# Side-chain swaps in a minibinder against FabZ

The target was 3-hydroxyacyl-[acyl-carrier-protein] dehydratase FabZ.

Target sequence: MSTLTDVNTDNASSTNPKQSDTNPSNKAVLTLEEIQKILPHRYPFALVDRIIEYVPGKLAVGIKNVTFNEPYFQGHFPGRPIMPGVMIVEAMAQVGGIVLTQLPDDMDGNLFVFAGIDKIRFRRPVVPGDQLVMKTELLSIKRRRFGKMQASALVNGERVTEGELMFSLVD

Starting binder sequence: RKLSPEEIIELAKRIQKEVMELFGVKPEDLLMPQTIAYRDGDDTYLARVSFDKEGNATSALFYKNGVLYESKEIEN

Modelled complex:
């Protein structure tokens, strides 16, 4: 019996779900597999590793771990890998897609359109080893299918990118 | 069903126009490529449609399961 110590009992009591919430950036509300039931993006376009906060129709917070093995580092830039700003925006757009989408369970025939970003700011470079924490929050919906959202991405609590995302759901 | 490059470009043009009108955004302020993503069975499709400062579509890239299969330059 390898559980002979009080330390193991303390670790075993980590079956308490409340204590597992003390590190929210690591706890999934939606895993990657669950995200893929909502969004159509797959390798190599799947840019969100976990959703860690989720209020359908209002907001979502997702994370992406930035690693050197990502395809865009082959060219951006030799000797100085920097995540392209457009890729950060696309990752935020995928988090935003979670806000708008509660259905369907199967994405066949449904189109997600990221239509662009307004008021974009890029505040500092994002590099391998960074974890992006991306929040999107619904600002308005027009004609039941055109959405505008406030978006920001943080690394170590500092804002690296922000803007207003625009989306369309096409039926 | 898989959409043709022409169908996707026309959809992107309509969406660009509607987004600009509905949210009061000028074309010169909205220069990021539009991304259109969908699935057909086990296949995932993604298109990136680029626009110029006048709001005209200029090019599009089309991917099936992450592999580029079509590239178009768009005449205005």
């Amino acid at each position: 019996m390898s559980t002979l110590t009080d330390v193991n009992t303390d670790n075993a009591s980590s079956t308490n779900p409340k204590q597992s919430d003390t590190n929210p950036s690591n706890k999934a509300v939606l895993t990657l597999e669950e995200i893929q039931k909502i969004l159509p993006h797959r390798y190599p376009f799947a840019l969100v590793d976990r959703i860690i906060e989720y209020v359908p129709g209002k907001l979502a917070v997702g994370i992406k771990n930035v690693t050197f093995n990502e395809p865009y580092f082959q060219g951006h830039f030799p000797g100085r890998p920097i995540m392209p700003g457009v890729m950060i925006v696309e990752a935020m757009a995928q988090v935003g897609g979670i806000v708008l989408t509660q259905l369907p369970d199967d994405m066949d025939g449904n189109l997600f359109v990221f239509a662009g970003i307004d008021k974009i700011r890029f505040r500092r470079p994002v590099v391998p080893g960074d974890q992006l924490v991306m929040k999107t929050e619904l600002l308005s919906i027009k004609r039941r299918r055109f959405g505008k959202m406030q978006a920001s991405a943080l690394v170590n609590g500092e804002r690296v990118t922000e803007g207003e995302l625009m989306f369309s759901l096409v039926d | 069903r898989k959409l043709s490059p022409e169908e996707i470009i026309e959809l992107a043009k309509r969406i660009q126009k509607e987004v600009m009108e509905l949210f009061g955004v000028k074309p010169e302020d909205l220069l990021m490529p539009q991304t259109i993503a969908y699935r057909d069975g086990d296949d995932t499709y993604l298109a990136r449609v680029s626009f110029d400062k006048e709001g005209n579509a200029t090019s599009a890239l089309f991917y099936k399961n992450g592999v580029l299969y079509e590239s178009k330059e768009i005449e205005n």

Every structure and binding outcome here was computed, and nothing was measured.

1. After Q34L, the binder was predicted to hold the target about as tightly as the starting design did. On the binder's first strand, glutamine and leucine both lay against target V113 and A115. The greasier side chain reached no new partners, and the swap was not kept.

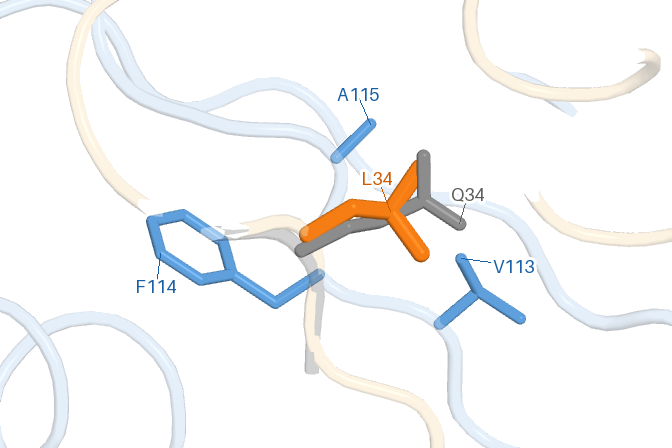
Q34L beside target V113, F114 and A115, with the old side chain gray, the new one orange and the target's residues blue. In every panel, a dashed line is a polar contact in that particular model; some don't hold up in repeat predictions, and the text doesn't count them.

2. Under M32F, the modelled interaction was essentially unaffected. This loop methionine rested on target V86, V89 and I117, and phenylalanine extended that reach to I120 and F122. Touching more of the hydrophobic patch brought no clear benefit, so methionine stayed.

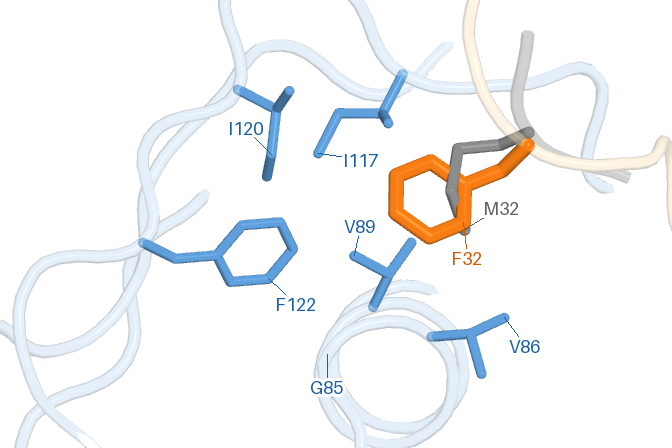
M32F among target V86, V89, I117, I120 and F122.

3. M20L, D29N, Q34P and R39K together gave a far worse predicted binder. Proline 34 gave up the packing against target V113 and only grazed F114 and A115. Lysine 39 traded contact with target P40 and R42 for a hydrogen bond to the K37 backbone, while binder positions 20 and 29 had little or no contact either way. Proline suits strands poorly and was my main suspect, though it was not tested alone.

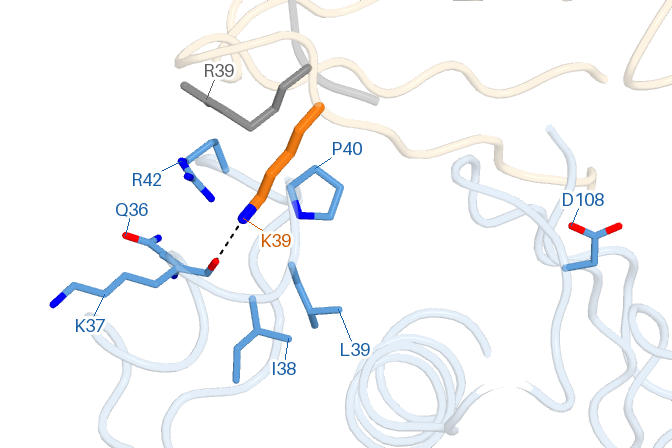
R39K near target K37, P40 and R42.

4. With F23Q, the binder was expected to bind less avidly. From the first helix, the phenylalanine ring had nestled among target K142, F146, G147, K148 and M166, whereas glutamine kept only M166. A polar amide was probably a poor match for a surface formed by a ring, a methionine and the aliphatic stems of lysines.

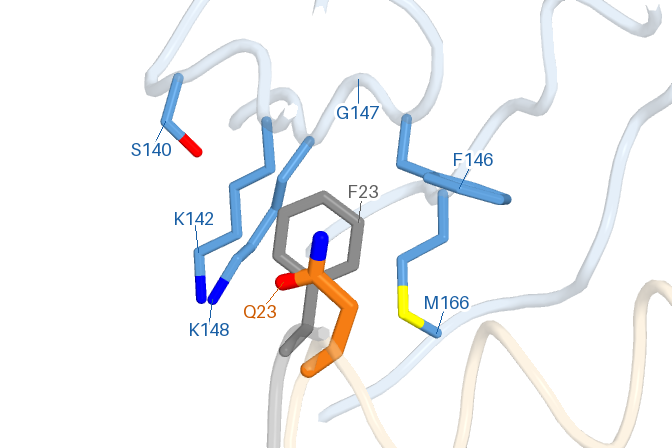
F23Q with target K142, F146, G147, K148 and M166.

5. For Q34W with Y38S, predicted binding went down sharply. Tryptophan hydrogen-bonded to the backbone of target A115 but left V113, and serine, further along the first strand, only brushed target L111, where tyrosine had rested. Binder R48 also lost its salt bridge to target E90. Too much bulk at one position, too little at the other, or both could have been responsible.

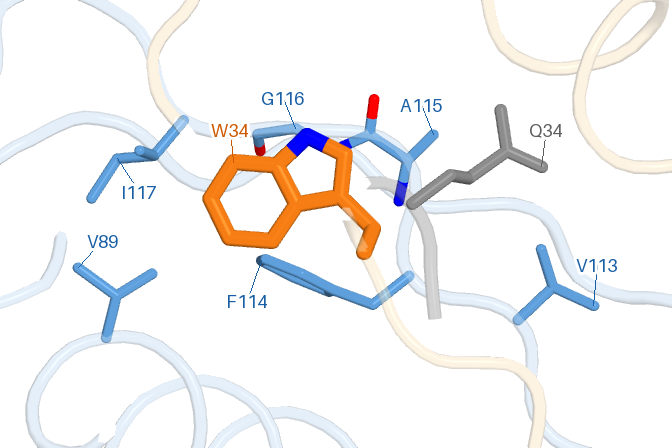
Q34W beside target V113, F114 and A115.

6. After I36D, the modelled binder held on far more loosely than the best design so far. Isoleucine on the first strand had covered target V113, while aspartate merely skimmed L111, F112 and V113. This likely replaced a hydrophobic contact with a poorly solvated charge, right beside the backbone hydrogen bonds joining the binder and target strands.

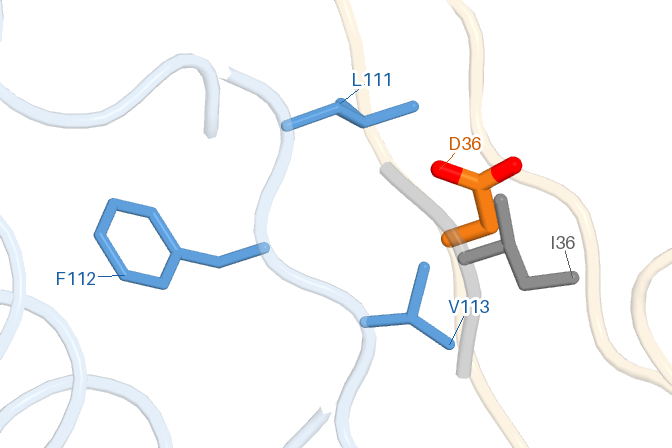
I36D facing target L111, F112 and V113.

7. In the variant carrying L22D and R48M, the computed interaction was strongly disfavored. Aspartate on the helix formed a salt bridge with target R143 and stayed against F146, but lost leucine's contact with K142. On the second strand, methionine gave up arginine's salt bridge to target E90. The new ion pair evidently did not offset the losses, whose separate costs remained unknown.

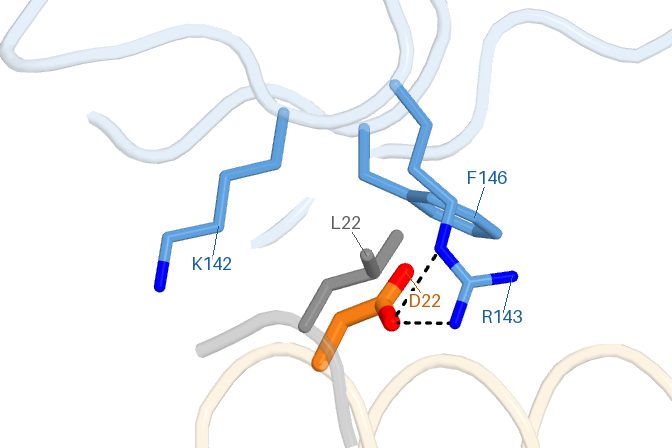
L22D beside target K142, R143 and F146.

8. Q34E made no appreciable change in predicted binding. Glutamate lay against target V113 and A115 just as glutamine had, so a charge seemed tolerable here, perhaps because the tip could stay in water. The starting design remained the best so far.

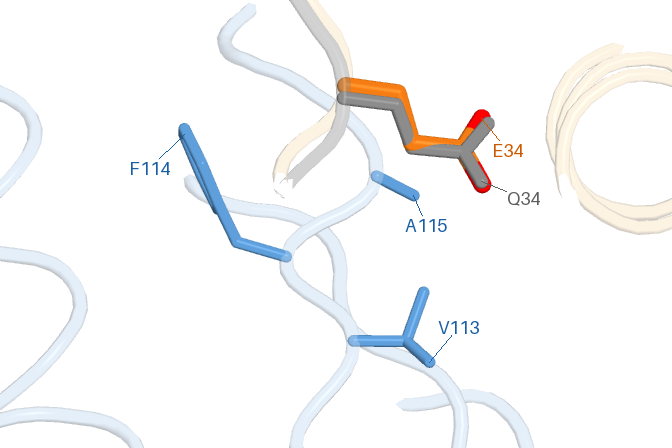
Q34E with target V113, F114 and A115.

9. With Q16R and V19A, the binder was expected to bind less avidly. Both sat on the first helix. Arginine lost glutamine's faint touch on target A115, and alanine kept target F146 but no longer reached M166. Trimming the valine plausibly loosened the helix's hydrophobic face, although the arginine may have contributed.

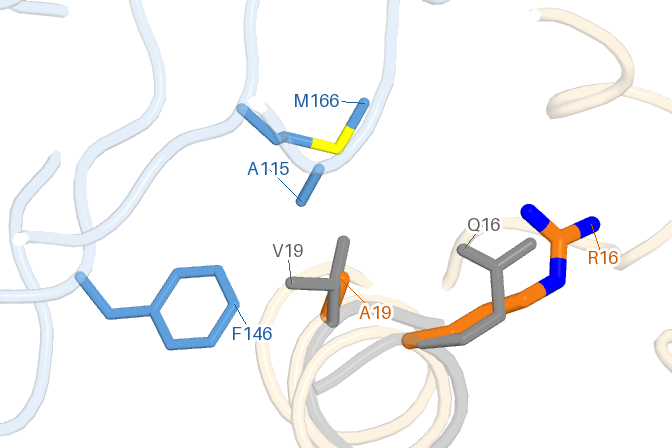
V19A and Q16R near target A115, F146 and M166.

10. For Q16V, F23L, I36M and R48L combined, predicted binding fell steeply. The swaps replaced the ring against target F146 and M166, the isoleucine on target V113 and the arginine paired with target E90, along with a peripheral glutamine. The binder could not be placed reliably, so there were no new contacts to interpret.

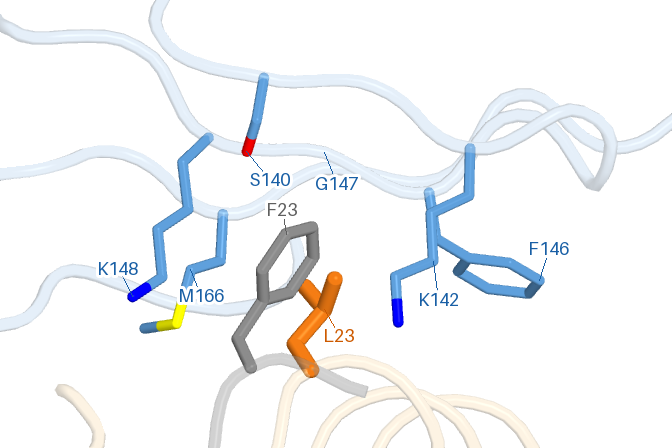
F23L shown with target K142, F146, K148 and M166.

11. After T44N, the binder was predicted to hold on more tightly than the best design so far. Both side chains leaned on target R42 from the second strand, so the contacts did not really explain the gain, although an amide is a reasonable polar partner for arginine. N44 was carried forward.

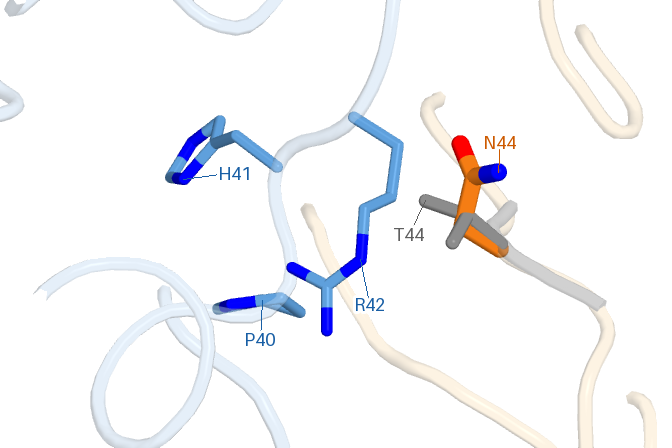
T44N beside target P40, H41 and R42.

12. Under E18Q, D29N, Q34L and R48K together, the modelled interaction was favored. Glutamine 18 stayed on target F146 but lost the salt bridge to R143, and lysine 48 settled against target F45 instead of pairing with E90. Leucine 34 kept target V113 and A115, and loop position 29 remained marginal. Elsewhere, binder I15, M32 and A37 picked up target V170, E90 and P40, respectively. Q34L alone had been neutral, and no single swap could be credited, but both salt bridges were apparently dispensable in this setting. All four swaps were kept.

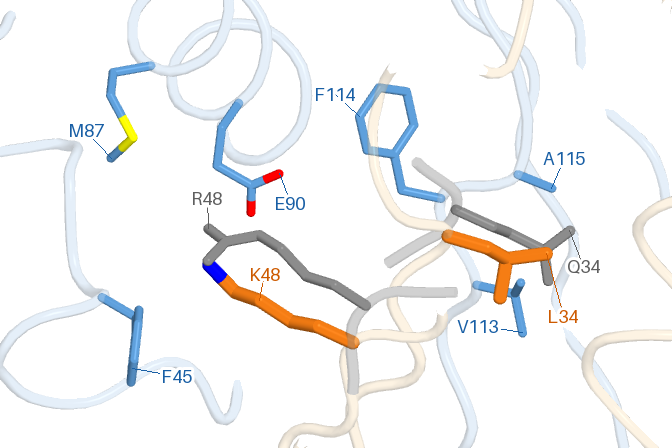
Q34L and R48K with target F45, E90, V113 and A115.

13. L11I with L31G gave a better predicted binder. On the helix, isoleucine only grazed target L111 and V170, where leucine had sat against V170, and loop position 31 made no lasting contact before or after. Its neighbor, binder L30, however, gained target I117, I120 and F122. Glycine may have freed the loop to settle on that hydrophobic patch, though the swaps were not separated. Both were carried forward.

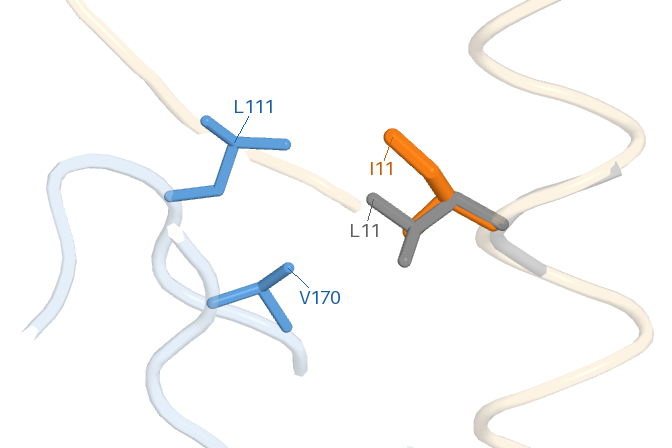
L11I near target L111 and V170.

14. With F23V and L34F, the binder was expected to bind far less avidly. Of the ring's former partners, valine 23 reached only target M166, and phenylalanine 34 kept target A115 but lost V113. Valine's contacts echoed those of F23Q, suggesting that position 23 needed size as well as hydrophobicity, but the second swap could have shared the blame.

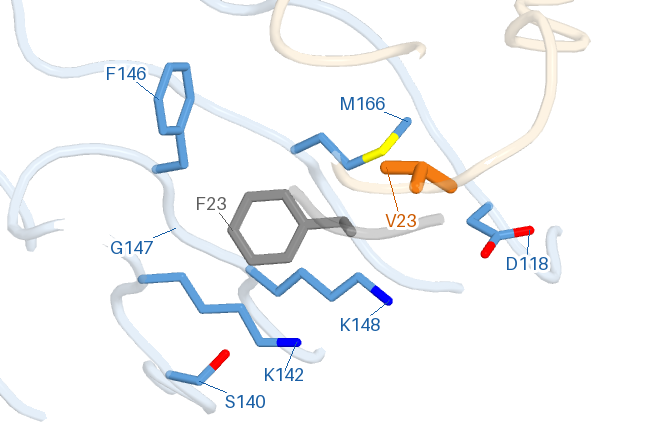
F23V with target K142, F146, K148 and M166.

15. For L3H, R14E, F23D and L34I together, computed binding went down heavily. Aspartate 23 had no stable hold on the target, and isoleucine 34 only skimmed target V113 to A115. Histidine 3 retained target L111, while glutamate 14 lost a slight touch on target V170. Losing the helix's aromatic anchor seemed the likeliest of several possible causes.

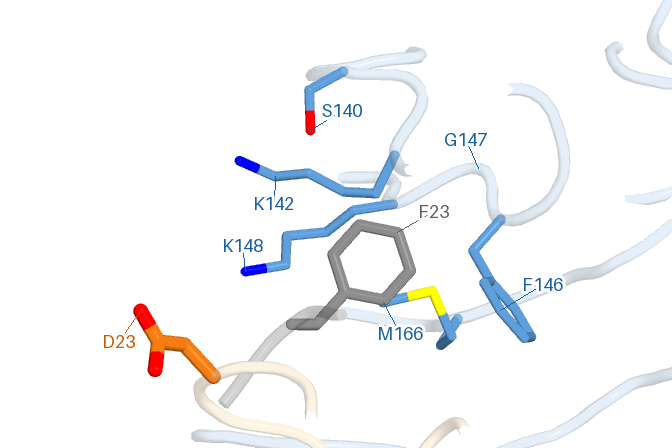
F23D with target K142, F146, G147 and M166.

16. After I15K and L34F, the modelled binder held on far more loosely than the best design so far. Isoleucine on the helix had spanned target V113, F146, S168 and V170, whereas lysine kept only S168, to which it hydrogen-bonded. Phenylalanine 34 retained target V113 and A115 this time. That pointed toward the charge placed in a mostly hydrophobic site, without clearing L34F.

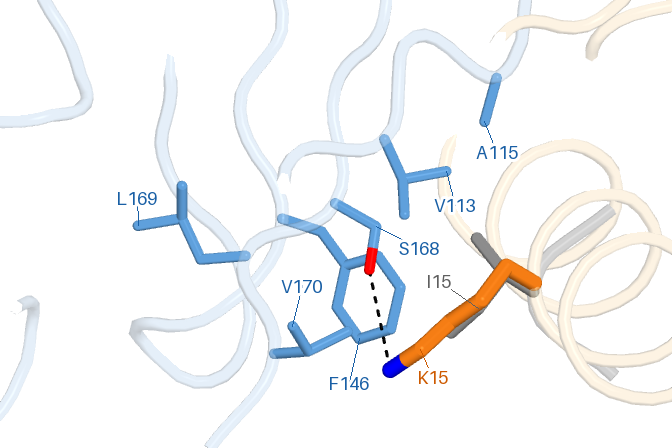
I15K among target V113, F146, S168 and V170.

17. Under L34Y, the predicted interaction was strongly disfavored. Tyrosine kept target A115 but lost V113, and binder L30 slipped off target F122. Since glutamine, glutamate and leucine had all been tolerated here, this single swap suggested that an aromatic ring was too bulky for the space.

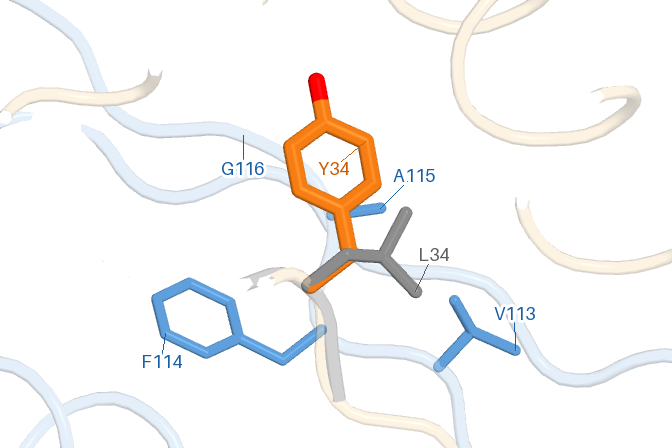
L34Y beside target V113, F114, A115 and G116.

The best design overall was variant 13, which carried L11I, E18Q, D29N, L31G, Q34L, T44N and R48K and was predicted to bind far better than the start, with a confidently modelled interface.

Final binder sequence: RKLSPEEIIEIAKRIQKQVMELFGVKPENLGMPLTIAYRDGDDNYLAKVSFDKEGNATSALFYKNGVLYESKEIEN

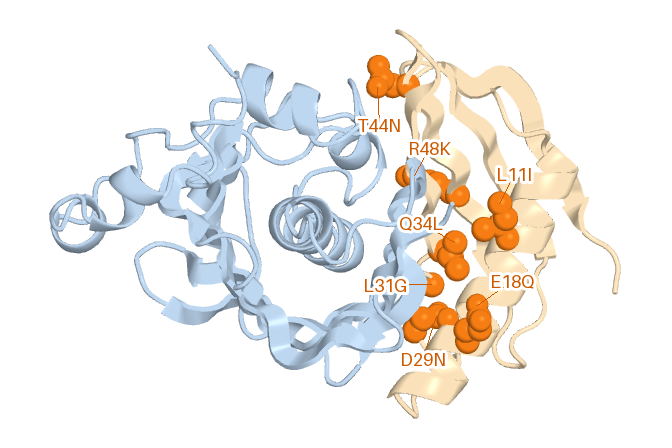
The final complex, with the target pale blue, the binder pale orange and the side chains that differ from the start as orange spheres.

Taken together, the predictions favored a binder that paired a strand with the target, through backbone hydrogen bonds from binder T35 and A37 to target F114 and F112, and laid a hydrophobic helix face over target F146 and M166. Single swaps made the clearest case for phenylalanine at binder position 23 and a hydrophobic residue such as isoleucine at 36. Combined swaps also argued for keeping I15, V19, L22 and perhaps Y38. Position 34 accepted a medium-sized side chain, polar or not, but every variant with an aromatic ring, proline or isoleucine there fared far worse.

Around that core, the predictions favored a loop that set binder L30 and M32 on the hydrophobic patch around target I117, possibly helped by glycine at 31. They also favored asparagine at 44, which hydrogen-bonded to target R42 in the final model, while binder L46, K48 and Y63 gathered around target F45. The changes to avoid were shrinking the core side chains or making them polar or charged, even in exchange for a new salt bridge or hydrogen bond.